Side-chain replacements in a minibinder against TerA

A histidine in a loop of the tellurium resistance protein TerA, from a Candidatus Competibacteraceae bacterium, meets both acidic and aromatic side chains of the 94-residue minibinder examined here. All structures and changes in binding are computational predictions, not experimental observations.

Target, possibly a single domain of TerA: MDLGCLFELNVQHQGRPVVGAIQALGNSFGNFDQMPFIRLLGDDRSGNSAEGEFLHINGRQWEQIRRVLIFAFIYEGVPNWAAADAVVTINTPGQPTLEVRLDSHRNDQGMCAIALLENTGGNIQVTKLMDYFQSHQYMDSAYKFGLRWTAGKKD

Starting binder: MKYSLELMFLDFEENFTAEDFAELFALLEENRDKIAKIEVDAFGAFIFIDIYFETKEDMEEVLEAIEEFFREKSGEAFISIRVYDYEEEKRLKQ

Co-folded model of the target and the binder:
Amino acid sequence: MDLGCLFELNVQHQGRPVVGAIQALGNSFGNFDQMPFIRLLGDDRSGNSAEGEFLHINGRQWEQIRRVLIFAFIYEGVPNWAAADAVVTINTPGQPTLEVRLDSHRNDQGMCAIALLENTGGNIQVTKLMDYFQSHQYMDSAYKFGLRWTAGKKD
Amino acid sequence: MKYSLELMFLDFEENFTAEDFAELFALLEENRDKIAKIEVDAFGAFIFIDIYFETKEDMEEVLEAIEEFFREKSGEAFISIRVYDYEEEKRLKQ
């Protein structure tokens, strides 16, 4: 199970908001100190398997970010959310921690849109979603990010 | 120009090398007769390549070639491409 996000910036390219994705697949890890100011970090496997993946958003640069859709997906075999039994926590300074458990019986859908973080006048509005989809493409279409997704094989 | 493809590369240093860029531009040169214009820009951790077309058929042919190229490179489900159809945008505004 892999953590990732879709992002939309307040920065434009050719008159349109910059939109992209951050996930380990395709090595799209992002950058904390440069745009998009969002970085995916994996735990170091130096002997501790209890640590998970982290998405770090540079709060000093929040004014340049319009929205971030946080997701988790299972791309190997048949999805089994209950067996993964993952817990995702979202820590936003000045707000209560949001904690969600990915234990749905939706084993026909390997994508979960967990939460949407929106820039509302400089504030961070966090909306819990927990919407399940078959793939990145369906999730993207539902939230209108407009990215193109290729159907690659896992092998 | 009526159609465009926006290619966005994030973390170029980590997963998309100068050699990969050279291969991509060789692909674009092979399709030069279908392409009206190419623009390149860079800021933050992004590199953008915008490819412009006069016809939808030409755009779709080049898009397919680019998708196959990225599929061979990453082998995975994500390519940061946005497709713009300015003719459809004009129609929807009517």
């Amino acid at each position: 199970m892999d953590l990732g996000c879709l992002f939309e910036l307040n920065v434009q390219h050719q008159g349109r908001p910059v939109v992209g994705a951050i996930q380990a697949l395709g090595n799209s890890f992002g950058n904390f100190d440069q745009m998009p100011f969002i970085r995916l970090l994996g735990d170091d496997r130096s002997g501790n398997s209890a640590e998970g993946e982290f998405l770090h958003i540079n709060g000093r640069q929040w004014e340049q970010i319009r929205r971030v859709l946080i997701f988790a997906f299972i791309y190997e075999g048949v999805p089994n959310w209950a067996a993964a039994d993952a817990v995702v926590t979202i820590n936003t300074p000045g707000q209560p921690t949001l904690e969600v458990r990915l234990d749905s019986h939706r084993n026909d859908q390997g994508m979960c849109a967990i939460a949407l973080l929106e820039n509302t006048g400089g504030n961070i509005q966090v909306t819990k979603l927990m919407d399940y989809f078959q793939s990145h493409q369906y999730m993207d279409s539902a939230y209108k990010f407009g990215l193109r997704w290729t159907a690659g094989k896992k092998d | 120009m009526k159609y465009s493809l926006e290619l966005m590369f994030l973390d170029f240093e980590e997963n998309f090398t100068a050699e990969d860029f050279a291969e991509l531009f060789a692909l674009l040169e092979e399709n030069r007769d279908k392409i009206a214009k190419i623009e390149v820009d860079a800021f933050g951790a992004f590199i953008f390549i915008d490819i412009y077309f006069e016809t939808k058929e030409d755009m779709e042919e080049v898009l397919e070639a680019i998708e196959e190229f990225f599929r061979e490179k990453s082998g995975e489900a994500f390519i940061s491409i946005r497709v713009y159809d300015y003719e459809e945008e004009k129609r929807l505004k009517q």

Each step makes replacements in the binder and compares the result with the reference, the best design so far.

1. Asparagine goes in place of loop residue Glu14, and glutamine in place of Glu89 in helix 3. The glutamates form salt bridges with the target's Arg39 and Arg16, respectively. The pair is predicted to be neutral, so the reference stands. Both bridges vanish, but the binder's Glu6 and Asp50 now pair with Arg16, which may compensate.

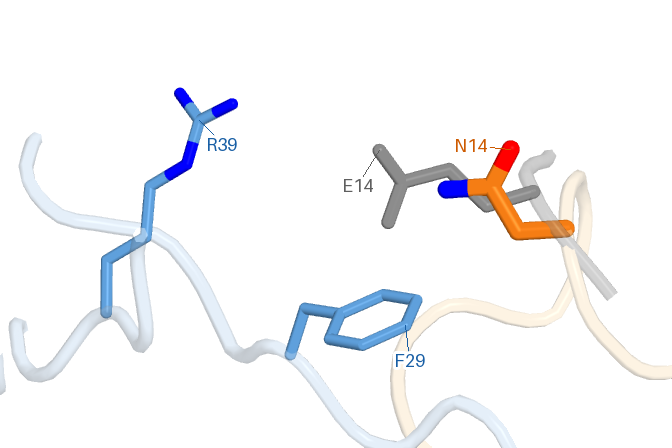
Asparagine in place of Glu14 near target Phe29 and Arg39, with the old side chain gray, the new one orange and the target blue. Only one of the repeated predictions is pictured each time, with dashes for its possible hydrogen bonds; the text follows the consensus of the predictions, so the two can differ.

2. Lysine is tried in place of Phe48, which lies in strand 3 against the target's His13 and Val18. The variant ranks far worse. Lys48 still touches His13 and hydrogen-bonds to target Gln14, but leaves Val18. A charged, flexible chain is probably poor cover for that nonpolar surface.

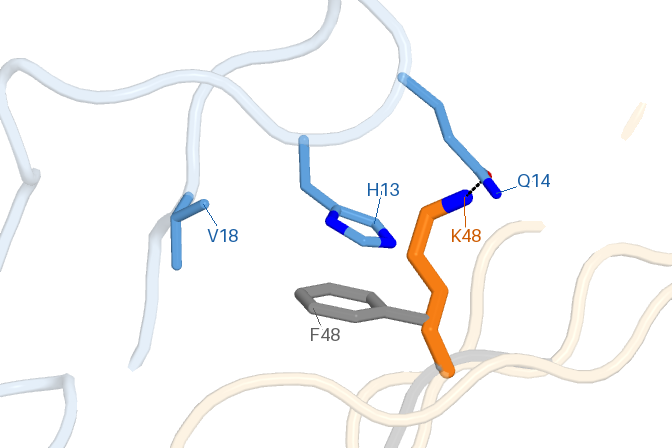
Lysine in place of Phe48, with target His13, Gln14 and Val18.

3. Glutamine goes in place of Ala45, a loop residue that shares a backbone hydrogen bond with the target's Met35. This design underperforms in silico. Gln45 keeps the bond and adds packing on target Asn31 and Met35, while the binder's Glu14 loses its salt bridge. The contacts offer no clear explanation.

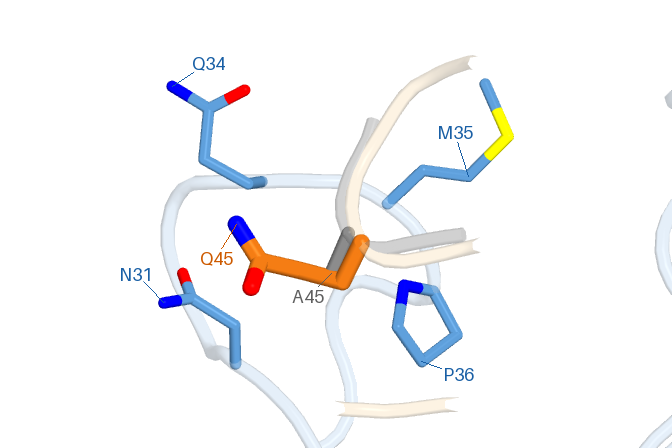
Glutamine in place of Ala45, with target Asn31, Gln34, Met35 and Pro36.

4. Two loop positions change, with leucine in place of Asp11 and proline in place of Glu76. Asp11 hydrogen-bonds to the backbone of target Phe29 and Gly30, and Glu76 rests on target Leu25. By the model, the result is less likely to bind. Leu11 finds no lasting partner, Pro76 only grazes the target, and the binder's Leu10 loses its packing. Leucine's side chain cannot hydrogen-bond, which may contribute, although the binder's Glu13 takes over those bonds.

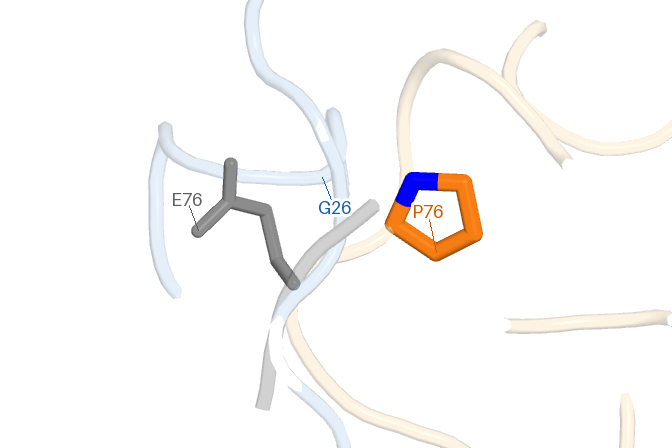
Proline in place of Glu76 near target Gly26, with the old binder laid onto the new pose.

5. Valine goes in place of Met8 in strand 1, and aspartate in place of Glu67 in helix 2. Met8 brushes target Val18, Val19 and Gly20, while Glu67 both packs and pairs charges with target Arg148. The combination is predicted to be strongly deleterious. Val8 makes no stable contact, and Asp67 keeps the salt bridge without the packing. Either shorter side chain may lack the necessary reach.

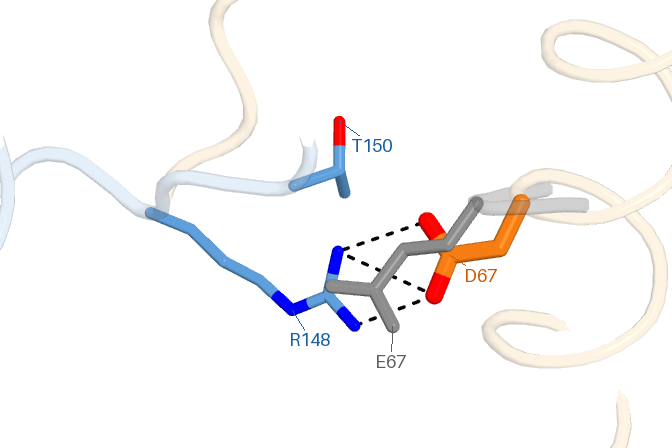
Aspartate in place of Glu67, with target Arg148 and Thr150.

6. This step puts asparagine in place of Glu6, which touches the target's His13 from strand 1, and tyrosine in place of Phe48, which touches His13 and Val18. The design ranks far worse. Asn6 loses contact and Tyr48 keeps only His13. As with lysine, a more polar residue at 48 gives up Val18, suggesting a shared cause, though Asn6 may also matter.

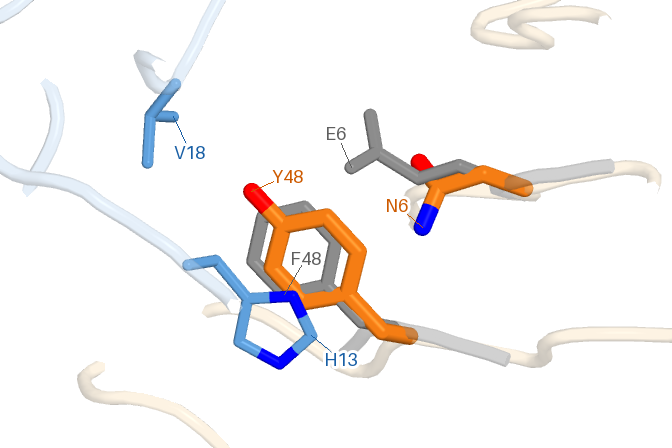
Tyrosine in place of Phe48 and asparagine in place of Glu6, with target His13 and Val18.

7. Aspartate goes in place of Glu89, the salt-bridge partner of the target's Arg16. The ranking is essentially unchanged. The shorter Asp89 holds no contact with the target, so this bridge appears dispensable, in agreement with step 1.

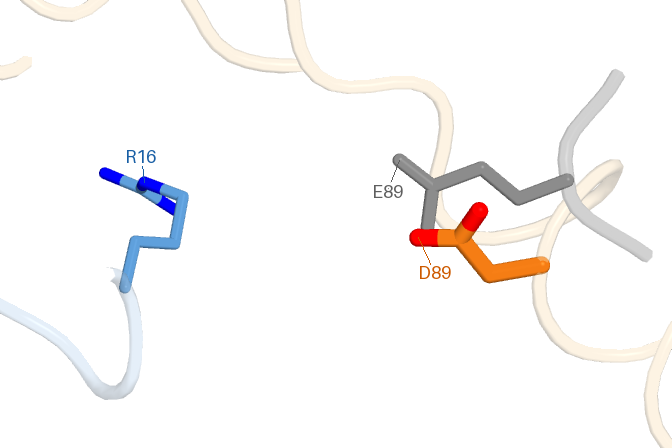
Aspartate in place of Glu89, with target Arg16.

8. Asparagine goes in place of Ala45, and leucine in place of Phe46 in strand 3. Ala45 bonds to the backbone of target Met35, and Phe46 covers target Phe7, Leu9, Val18, Met35 and Pro36. The pair outperforms in silico, and this design becomes the reference. Asn45 packs on target Gln34 and Met35 and hydrogen-bonds to the Met35 backbone, while Leu46 touches only Met35. Elsewhere, the binder's Asp41 gains a hydrogen bond to target His13. The loop may sit more comfortably, but neither replacement can be credited alone.

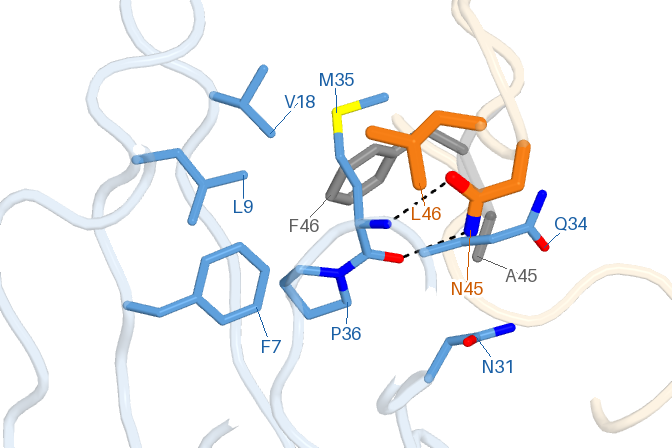
Leucine in place of Phe46 and asparagine in place of Ala45, with target residues including Phe7, Val18, Gln34 and Met35.

9. Next comes glutamate in place of Tyr84, a strand 4 residue lying against the target's Arg16. The replacement is predicted to be deleterious. Glu84 does form a salt bridge with Arg16, but an exposed charge pair competes with water and may be worth less than a ring packed against the arginine.

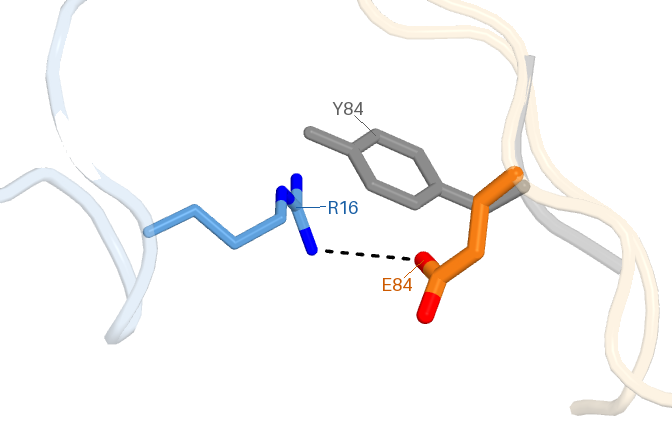
Glutamate in place of Tyr84, with target Arg16.

10. Tyrosine goes in place of Arg71 in helix 2, which touches the target's similarly charged Lys153. The variant ranks about level with the reference and is not kept. Tyr71 packs on target Gly152 and Lys153 without the like-charge pairing, so any repulsion there was probably minor.

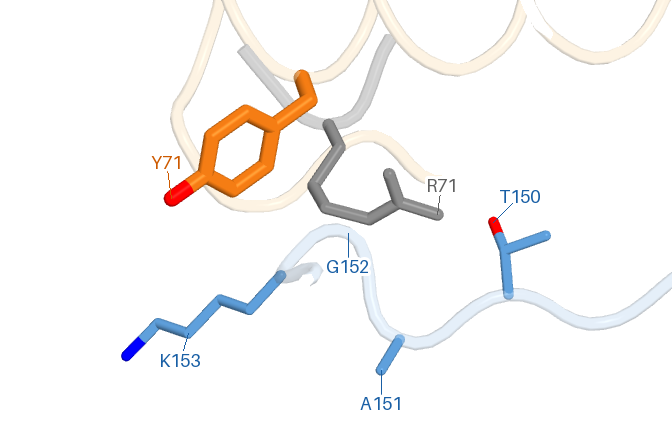
Tyrosine in place of Arg71, with target Thr150, Ala151, Gly152 and Lys153.

11. Valine goes in place of Ile66 in helix 2, and arginine in place of Lys93 in helix 3. Neither original residue maintains contact with the target. By the model, binding is about as likely as before. The new residues also stay clear of it, as suits conservative changes outside the interface.

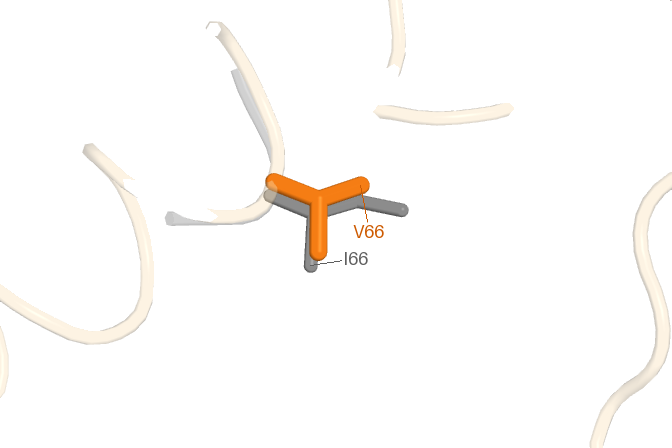
Valine in place of Ile66, with no target residue near enough to draw.

12. Threonine goes in place of loop residue Asn15, and glutamine in place of Asn45. Asn15 hydrogen-bonds to the backbone of target Gly26 and Asn27, and Asn45 engages target Gln34 and Met35. The design ranks worse. Thr15 retains only Asn27, and Gln45 only Gln34. Together with step 3, this suggests that glutamine fits position 45 poorly, although Thr15 may share the cost.

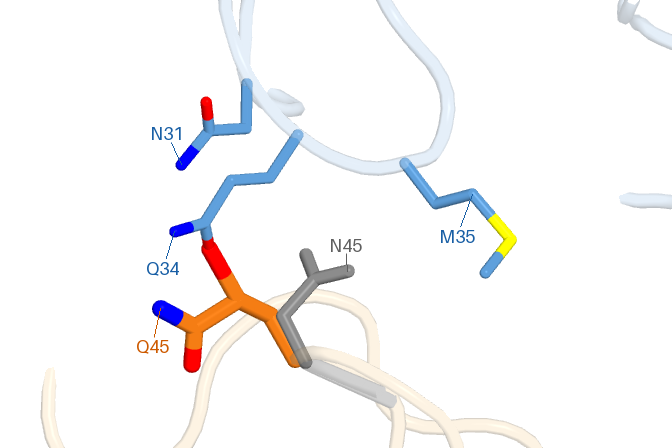
Glutamine in place of Asn45, with target Asn31, Gln34 and Met35.

13. Glutamine is tried in place of Glu39, which hydrogen-bonds from strand 2 to the target's Gln14. The change is predicted to be neutral, and the reference stays. Gln39 only skims Gln14, implying that this bond contributes little.

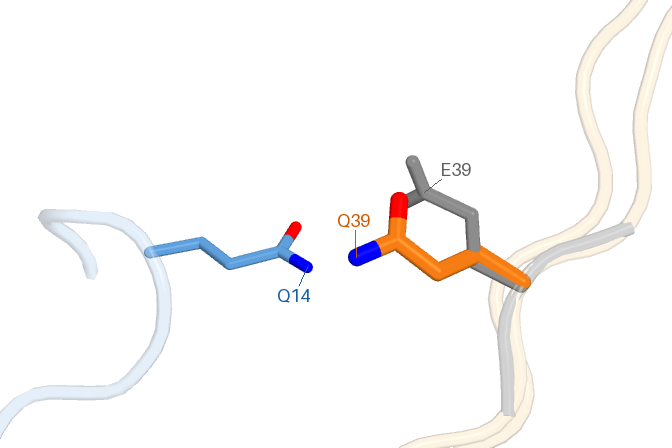
Glutamine in place of Glu39, with target Gln14.

14. Tryptophan goes in place of both Leu46, which touches target Met35, and Arg82 in strand 4. Arg82 hydrogen-bonds to the backbone of target Pro17 and lies along Val19, Gly146 and Leu147. The variant underperforms by a wide margin in silico. Trp46 reaches target Phe7 and Val18 as well as Met35, but Trp82 keeps only Val19. Losing the arginine's bond and packing is a plausible cause, as is crowding by either large ring.

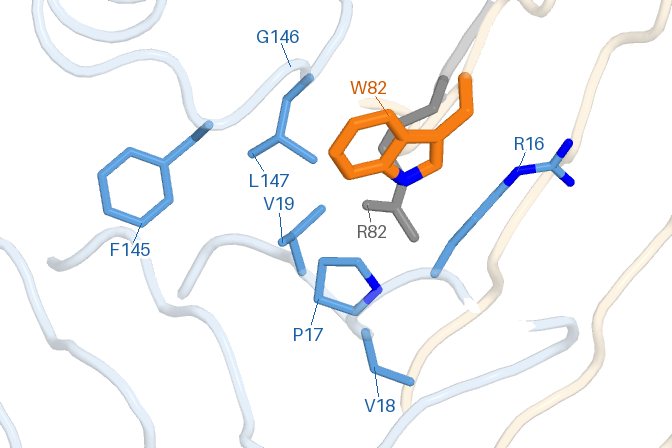
Tryptophan in place of Arg82, with target residues including Pro17, Val19, Gly146 and Leu147.

15. Proline goes in place of Ala77, a loop residue resting on the target's Thr150. The model finds this design more likely to bind, and it becomes the reference. Pro77 itself only brushes target Gly26, but the binder's adjacent Phe78 gains a backbone hydrogen bond with Gly26 and packs on Gly26 and Ser28. Proline restricts the backbone and may hold the loop in a shape that presents its neighbor well.

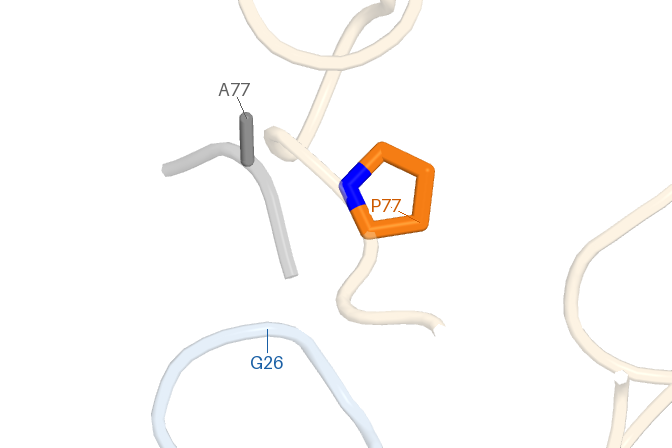
Proline in place of Ala77 near target Gly26, with the old binder laid onto the new pose.

16. Leucine goes in place of Phe43 in strand 2, and glutamate in place of loop residue Gly44. Phe43 contacts target Val11, Gln12, His13 and Met35, while Gly44 grazes Met35. The ranking hardly moves, and neither replacement is kept. Leu43 holds only Val11, but Glu44 packs on Met35 and new hydrogen bonds form elsewhere, perhaps balancing the loss.

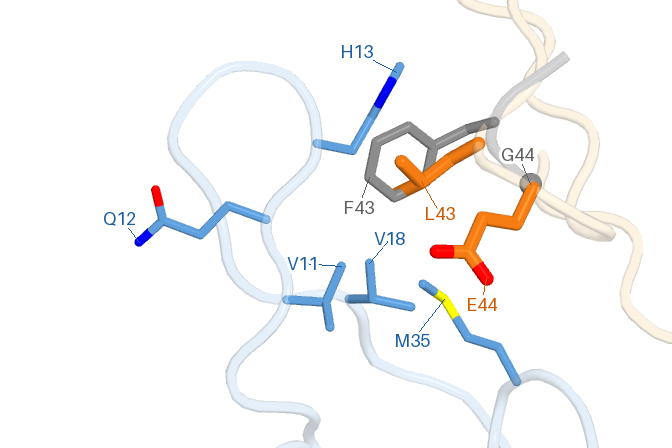
Leucine in place of Phe43 and glutamate in place of Gly44, with target residues including Val11, His13 and Met35.

17. Threonine goes in place of Asp41 in strand 2, and valine in place of Leu63 in helix 2. Asp41 packs on and hydrogen-bonds to target His13, and Leu63 leans on target Arg148. The pair is predicted to be neutral, leaving the reference as it is. Both new residues keep the packing, and the binder's Asp50 now hydrogen-bonds to His13, probably standing in for Asp41.

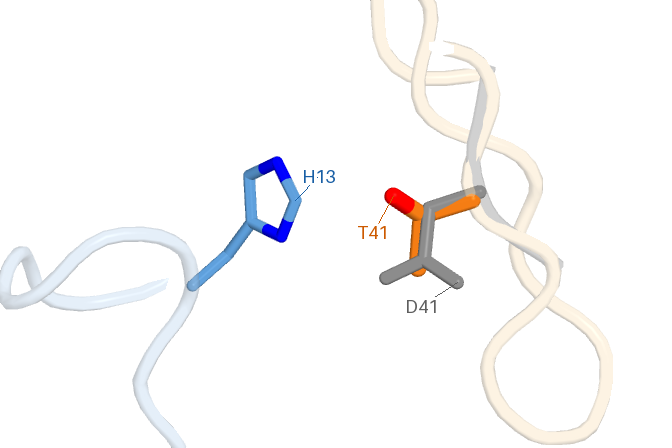
Threonine in place of Asp41, with target His13.

The best design is the one from step 15. It carries Asn45, Leu46 and Pro77, ranks far better than the start, and has a confidently predicted interface.

Final binder: MKYSLELMFLDFEENFTAEDFAELFALLEENRDKIAKIEVDAFGNLIFIDIYFETKEDMEEVLEAIEEFFREKSGEPFISIRVYDYEEEKRLKQ

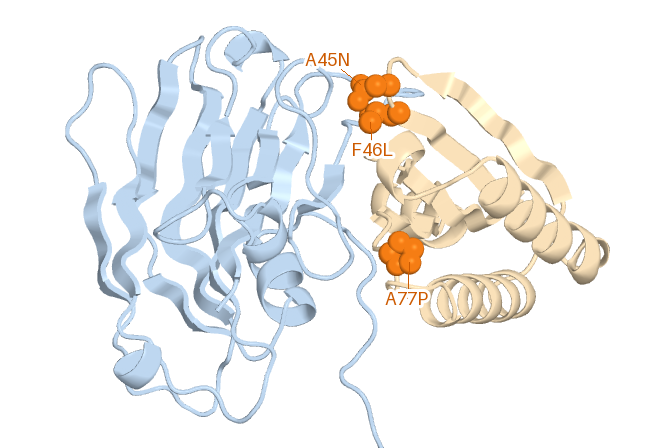
The final complex, with the target pale blue, the binder pale orange and the side chains that differ from the start as orange spheres.

Against this target, the predictions favor nonpolar packing supported by hydrogen bonds to loop backbones. The clearest preferences are for Phe48 over the target's His13 and Val18, and Tyr84 against its Arg16. Near target Met35, they favor asparagine at binder position 45 together with leucine at 46, and near target Gly26, proline at 77 beside Phe78. The binder's Met8, Asp11, Asn15, Glu67 and Arg82 also look worth keeping, though each was changed only alongside another residue. Of these, Met8 offers nonpolar reach to target Val18, Glu67 is long enough to pack along target Arg148, and the others bond to the target backbone.

The predictions argue against more polar side chains at binder position 48, glutamine at 45, glutamate at 84, and tryptophan at both 46 and 82. Positions 14, 39, 41, 43, 44, 63, 71 and 89 tolerate the replacements tried, with no predicted gain. An added salt bridge or a broader contact does not by itself make a design rank better.